Researcher: The target is Transcription regulator TrmB N-terminal domain-containing protein.

Target sequence: MELGDLELAVLRALRSLGEASPGEIHRQVRRSRDVAYTSVTTTLYRLVDKGLVAVRRESSKRIRYRVREGAAYRKALEGMVGRLVDTFGGAAVSNLLPEGAGLGSGDRADLDRRIAERRKRERGHG

Starting binder sequence: SRAEVLFETSRELSKHAELELPPAEAERHQRALREAMRELRAARGKDARRAILHALRVVLTTIMAVLKQIREEAEASGEDIN

Co-folded model of the target and the binder:
Amino acid sequence: MELGDLELAVLRALRSLGEASPGEIHRQVRRSRDVAYTSVTTTLYRLVDKGLVAVRRESSKRIRYRVREGAAYRKALEGMVGRLVDTFGGAAVSNLLPEGAGLGSGDRADLDRRIAERRKRERGHG
Amino acid sequence: SRAEVLFETSRELSKHAELELPPAEAERHQRALREAMRELRAARGKDARRAILHALRVVLTTIMAVLKQIREEAEASGEDIN
């Protein structure tokens, strides 16, 4: 999963603001980027659909957003590793990973399985 | 190419480091990425292979640091991290 430039700008604004309304987010993004309000709201919807942002409705007219922690961001980083494996080979990537890196022992084994499965699928057809 | 994948991954990864890591730690990793990419961009011949492996090591180190931070924050908040 790749983040577009506007998606990153919105996420950074949210992390700086914490929980915020679309208007607050738009004003924060405008400090560094000339974008329309509707571009920000469309981006927020997209980020919610991707599971990267949570929405909380205080009332029919008060909608708040915040950055959702956890698995979706982890999946993005794991996707980067997968692309590196595709490019450099599983042995090269595995040998260069730091010991005790933030993946547990089960995570290391799971990563190795994912690397092997990805290589098998890609060798199957062009 | 191998170099192009490293350049693209480095750009994407720098965004995640800025988003997830404490500011000082993010800056250290972002600096290491920039230096590795500069060396990779300039390298030729046998130096290119060494620069590629160095850049790959820096990229993987940064990925693992970001994943560690995500895990630590999820555990501190009590959130599910699967």
């Amino acid at each position: 999963m790749e983040l577009g430039d506007l998606e990153l700008a919105v996420l950074r604004a949210l992390r700086s603001l914490g929980e915020a309304s679309p208007g607050e987010i738009h004003r924060q993004v405008r400090r560094s980027r000339d974008v329309a309000y509707t571009s920000v709201t469309t981006t927020l919807y997209r980020l919610v659909d991707k599971g990267l942002v949570a929405v909380r409705r205080e009332s029919s007219k008060r909608i708040r957003y915040r950055v959702r922690e956890g698995a979706a961001y982890r999946k993005a980083l794991e996707g980067m590793v997968g692309r590196l494996v595709d490019t450099f080979g599983g042995a090269a990537v595995s040998n260069l990973l730091p010991e005790g890196a933030g993946l547990g022992s089960g995570d290391r084994a799971d990563l190795d399985r994912r690397i092997a499965e990805r290589r098998k699928r890609e060798r199957g057809h062009g | 190419s191998r170099a192009e994948v490293l350049f693209e991954t480095s750009r994407e990864l720098s965004k995640h480091a800025e988003l997830e890591l404490p500011p000082a730690e993010a800056e250290r990793h972002q600096r290491a990425l920039r230096e590795a990419m500069r060396e990779l961009r300039a390298a030729r011949g046998k130096d290119a292979r060494r620069a590629i492996l160095h850049a790959l090591r820096v990229v993987l180190t940064t990925i693992m640091a970001v994943l560690k931070q995500i895990r630590e924050e999820a555990e501190a908040s009590g959130e599910d991290i699967n």

Modeller: All structures and binding outcomes here are computer predictions, not measurements.

Researcher: Tell me plainly whether L56W, L67I and R71S, together in the binder's third helix, help or harm predicted binding.

Modeller: They harm it greatly. Position 56 trades target F88 for V93, position 67 keeps target L77 but loses R74, and serine ends the salt bridge to target D107. Any of these could contribute. The starting design remains the template, our best so far.

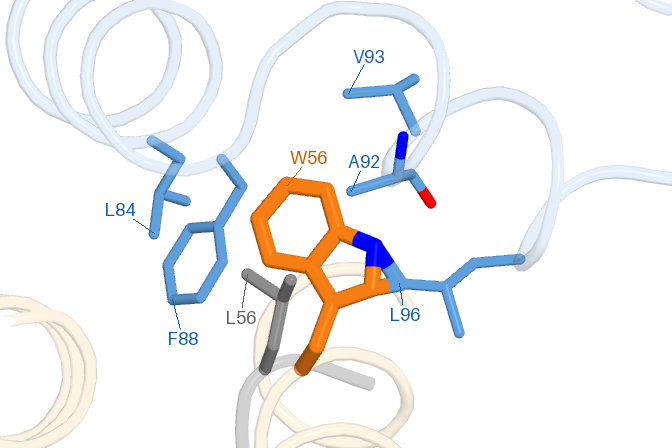
L56W beside target L84, F88, V93 and L96, with the old side chain gray, the new one orange and target residues blue. Throughout, dashed lines are the polar contacts of just the one model drawn; the text follows the consensus of the predictions, so the two can differ.

Researcher: I'm curious whether M64L, in the same helix, holds the target more firmly than the template does.

Modeller: No, about as firmly in the prediction, so the template stays. Leucine keeps methionine's contacts with target L97, P98 and L103, losing A101. This greasy patch seems to accept either side chain.

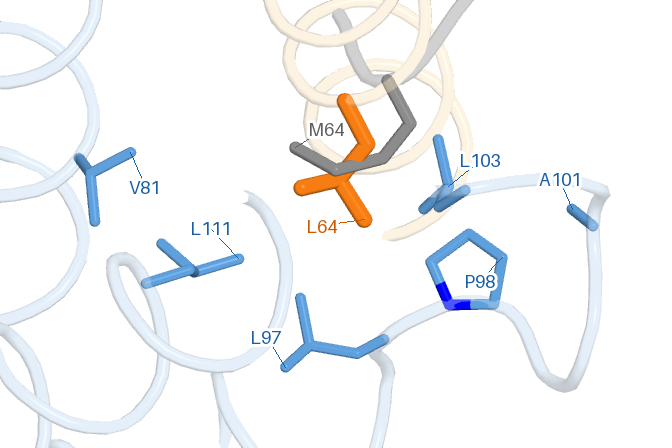
M64L near target L97, P98, A101 and L103.

Researcher: Compare the first-helix candidate R2K plus K15M with the template: which should bind more tightly?

Modeller: Neither; the predictions look equivalent, and the template stands. Position 2 still rests on target T87 and F88. Position 15 exchanges target L8 and a salt bridge with D5 for target L3 and L52, so nonpolar contact may offset the lost charge pair.

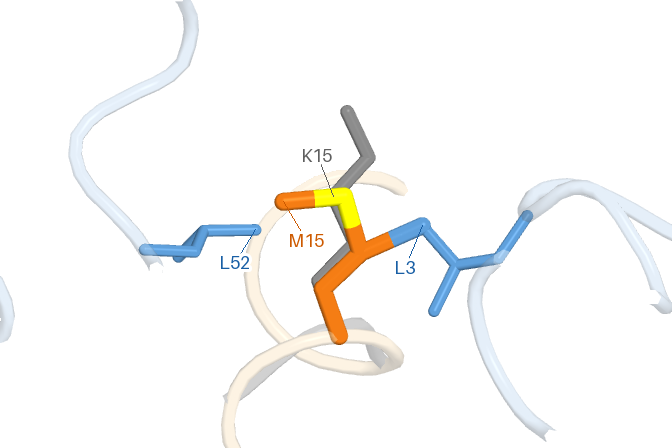
K15M near target L3 and L52, with the old binder laid onto the new pose.

Researcher: Does L56V weaken binding?

Modeller: No, predicted binding looks unaffected, and the template keeps leucine. The shorter valine loses target L84 but still reaches F88 and L96, which appears sufficient.

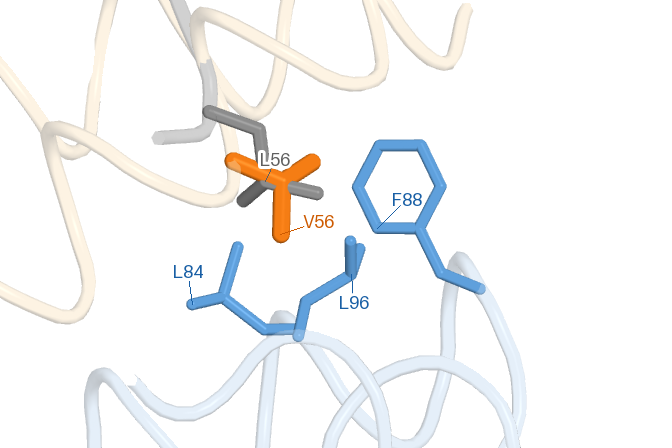
L56V beside target L84, F88 and L96.

Researcher: Does T61W, in the third helix, help or harm?

Modeller: Neither, really, in the prediction, so it is left out. Threonine and tryptophan both just graze target P98, so the large ring adds little to the interface.

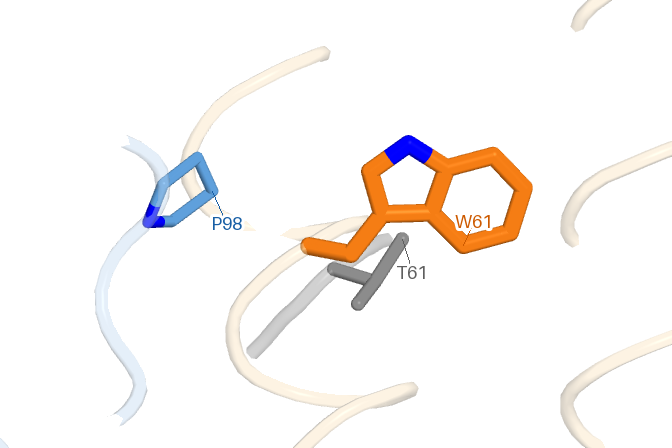
T61W near target P98.

Researcher: Do R2V, I63K and E73Y leave the target more firmly bound?

Modeller: No, less firmly as modelled, and they are dropped. Binder V2 retains target T87 and F88, while binder Y73 meets target R15 and E69, replacing a like-charge pairing with E69. In the third helix, binder I63 lies against target L77, M80 and V81; lysine instead meets M80 and L84 and hydrogen-bonds to the G79 backbone. Binder T9, E12 and L13 lose target M80. A charge in this hydrophobic patch is a plausible cause, though it isn't isolated.

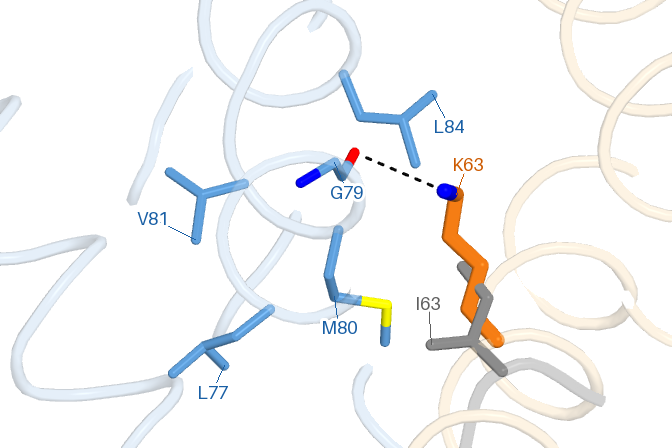
I63K among target L77, G79, M80, V81 and L84.

Researcher: Which binds more tightly, the template or the candidate with R2I and L67Y?

Modeller: They are predicted to be about equal, so nothing carries forward. Binder I2 keeps target F88 but loses T87. The tyrosine preserves leucine's contacts with target R74 and L77, adding L111 and a hydrogen bond to D110, without an evident net benefit.

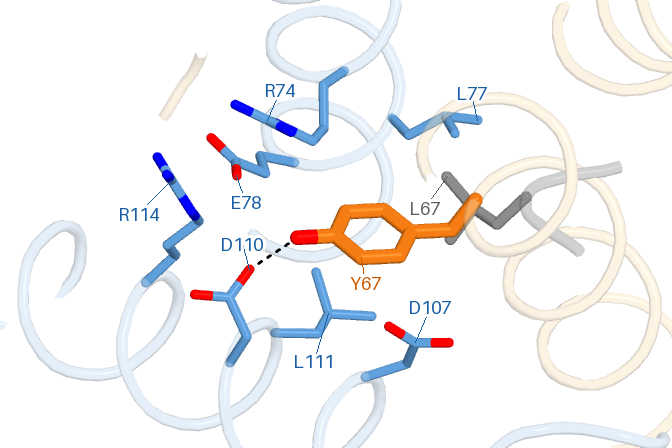
L67Y near target R74, L77, D110 and L111.

Researcher: Does K15R with I63S weaken binding?

Modeller: Yes, it is predicted to, so the template stays. Binder R15 lacks the salt bridge to target D5 and only brushes L8. Small, polar S63 gives up target L77 and V81 and scarcely reaches M80. Since the K15M candidate tolerates losing that bridge, I suspect the missing isoleucine.

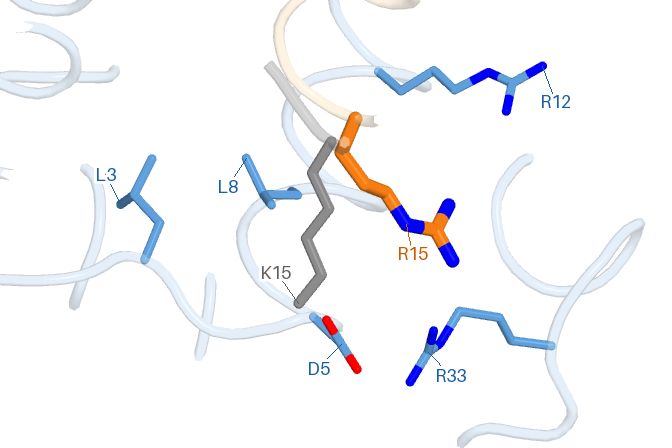
K15R near target D5, L8 and R12.

Researcher: Tell me whether I81L, in the binder's terminal loop, helps or harms.

Modeller: Neither, by the prediction, and isoleucine stays. It only skims target R74, and leucine finds no lasting partner, so little is at stake.

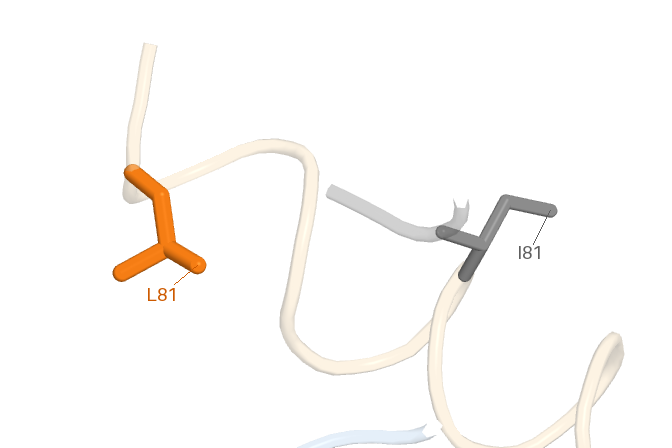
I81L, with the old binder laid onto the new pose and no target residue close enough to draw.

Researcher: Is the target held more firmly with K15I and V66A?

Modeller: No, the modelled hold is much the same, and the template is unchanged. Position 15 moves from target D5 and L8 to E2 and L3, again suggesting a dispensable salt bridge. In the third helix, alanine still touches target L77 as valine does.

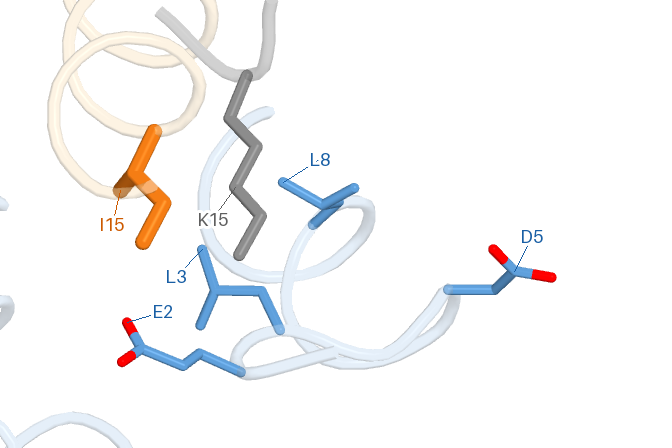
K15I near target E2, L3, D5 and L8.

Researcher: Compare T9V, L53I and L56A together with the template: which binds more tightly?

Modeller: Neither is predicted to lead, so the template stands. First-helix position 9 keeps target M80, and third-helix position 53 stays at the fringe of target L96. Alanine at 56 loses target L84 and L96 but retains F88, suggesting that bulk is optional there.

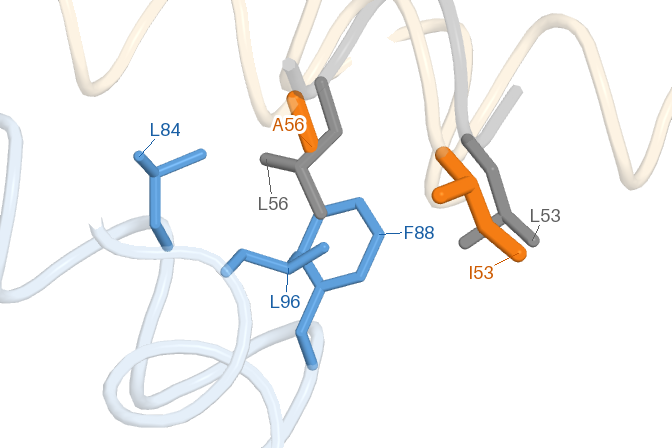
L56A and L53I beside target L84, F88 and L96.

Researcher: Do E20G and L60F weaken binding?

Modeller: Yes, predicted binding falls, and both are discarded. Glycine removes the first helix's salt bridge to target R15 and may loosen that helix. In the third helix, phenylalanine keeps target L84, V93 and L97 but trades L96 for L111. The ring may fit less well than leucine, but the effects can't be separated.

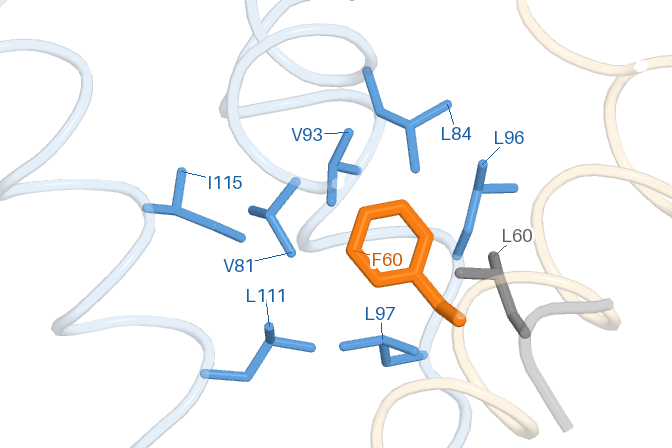
L60F among target L84, V93, L96, L97 and L111.

Researcher: Do the third-helix mutations K68R, R71K and E73R help or harm?

Modeller: Neither, really, as computed, so none is kept. Position 68's contact with target G102 becomes marginal, while binder K71 preserves the bridge to target D107. Binder R73 meets target E69 but also R15, perhaps swapping one charge repulsion for another.

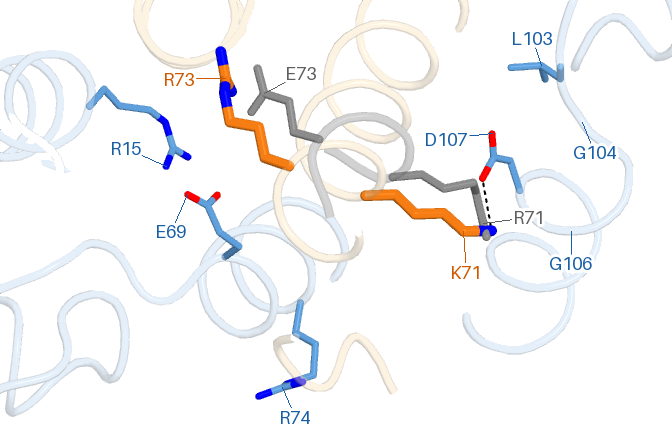
R71K and E73R near target R15, E69 and D107.

Researcher: I'm curious whether R2Q alone leaves the target more firmly bound.

Modeller: Yes, more firmly in the prediction, and this becomes the template. Glutamine sits against target T87 and F88 just as arginine does, so those contacts don't explain the gain. Elsewhere the first helix's contacts shift: binder V5 gains target R83 and binder L13 gains target Y73, while binder H16 trades target L77 and M80 for A72.

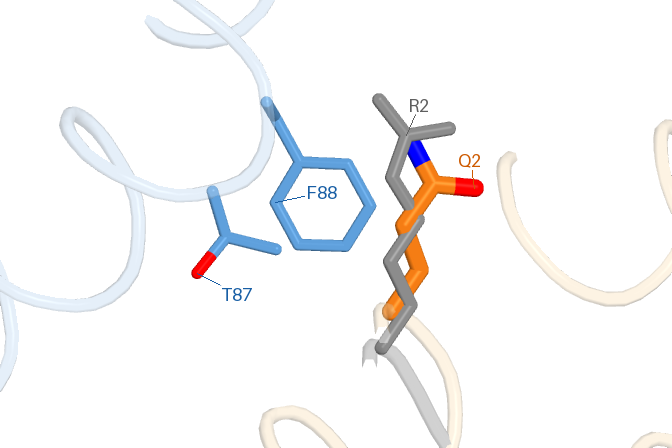
R2Q beside target T87 and F88.

Researcher: Which binds more tightly, that template or a candidate adding E20I, I70V and E73N?

Modeller: The candidate is predicted to, and it becomes the template. Position 20 exchanges its salt bridge with target R15 for hydrophobic contact with target Y73. Position 70 keeps target G70 and Y73. Binder E73, which in the outgoing template also pairs with target R15, sits near negatively charged target E69; neutral asparagine touches E69 without that repulsion. The new packing and the charge relief could both contribute.

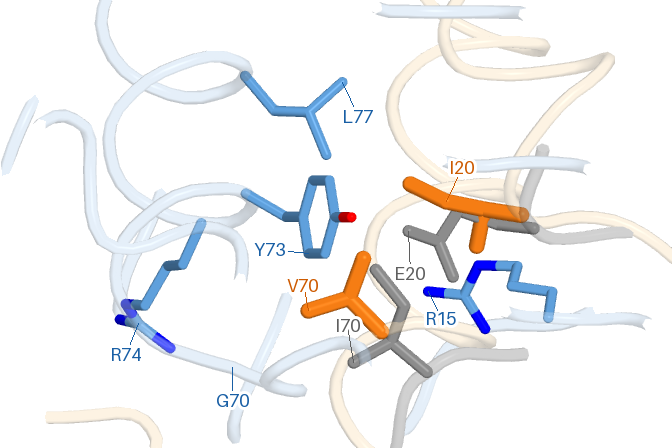
I70V and E20I near target R15, G70 and Y73.

Researcher: Does adding H16Y, I20V and V70I weaken binding?

Modeller: Yes, in the prediction, so the template holds. In the first helix, binder H16 touches target M80; tyrosine adds L3, Y73, A76, L77 and a hydrogen bond to the M1 backbone. Positions 20 and 70 keep their partners, but binder L19 loses target R15 and Y73. The larger ring may gain contacts at its neighbour's expense, though the other mutations could share the blame.

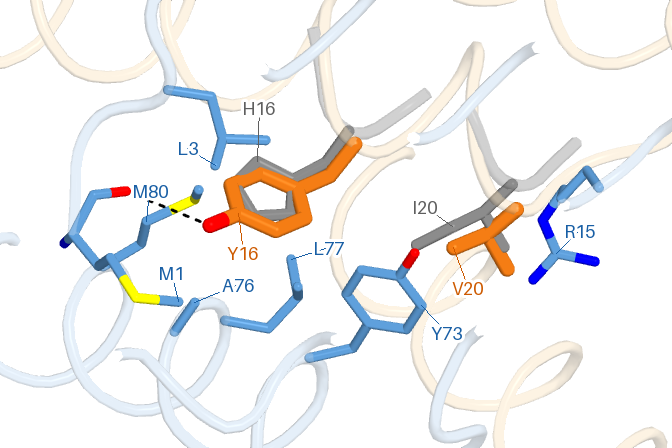
H16Y and I20V near target M1, L3, Y73 and M80.

Researcher: Tell me plainly whether E79D and D80P, in the terminal loop, help or harm.

Modeller: They help predicted binding, and both are kept. The shorter binder D79 retains the salt bridge to target R66 and the hydrogen bond to the E69 backbone, while losing R68. Position 80 goes from grazing target A71 to forming a backbone-to-backbone hydrogen bond with it. Proline may steady the loop, but neither mutation is tested alone.

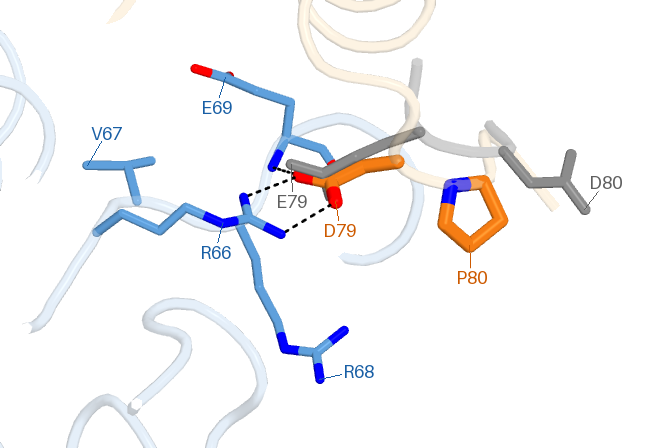
E79D and D80P near target R66, R68 and E69.

Researcher: Which design is best overall?

Modeller: This one, carrying R2Q, E20I, I70V, E73N, E79D and D80P. It is predicted to bind far better than the start, with a confidently modelled interface.

Final binder sequence: SQAEVLFETSRELSKHAELILPPAEAERHQRALREAMRELRAARGKDARRAILHALRVVLTTIMAVLKQVRENAEASGDPIN

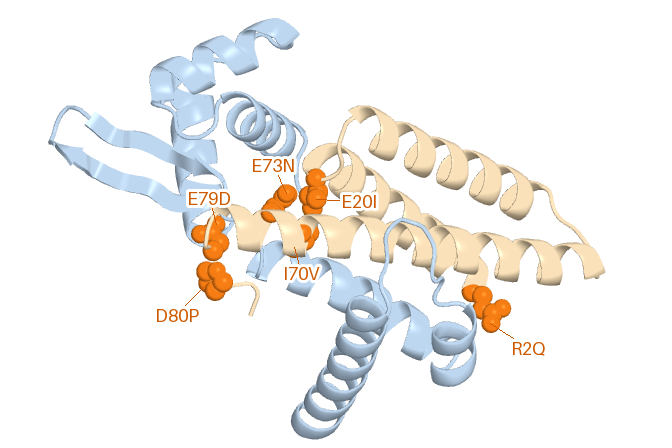
The whole final complex, target pale blue and binder pale orange, with side chains that differ from the start as orange spheres.

Researcher: What does this target want from a binder?

Modeller: The predictions favor an aliphatic third-helix face, with binder L56, L60, I63, M64 and L67 covering the target's hydrophobic surface, including L77, M80, L84, F88 and L97. Position 56 tolerates smaller residues, 64 leucine and 67 tyrosine. On the first helix, binder T9, L13 and H16 gather around target M80, while nonpolar binder L19 and I20 meet target Y73.

Around that core, they favor glutamine at binder position 2, the only gain traced to a single mutation. The best design also has a positive side chain at 71 for target D107, a neutral one at 73 beside target E69, an acid at 79 for target R66, and proline at 80 against target A71.

Avoid charged or small polar residues at binder position 63, and be wary of larger aromatics at 16, 56 and 60 or of removing the charge at 71. These cautions are inferred from candidates with several mutations at once.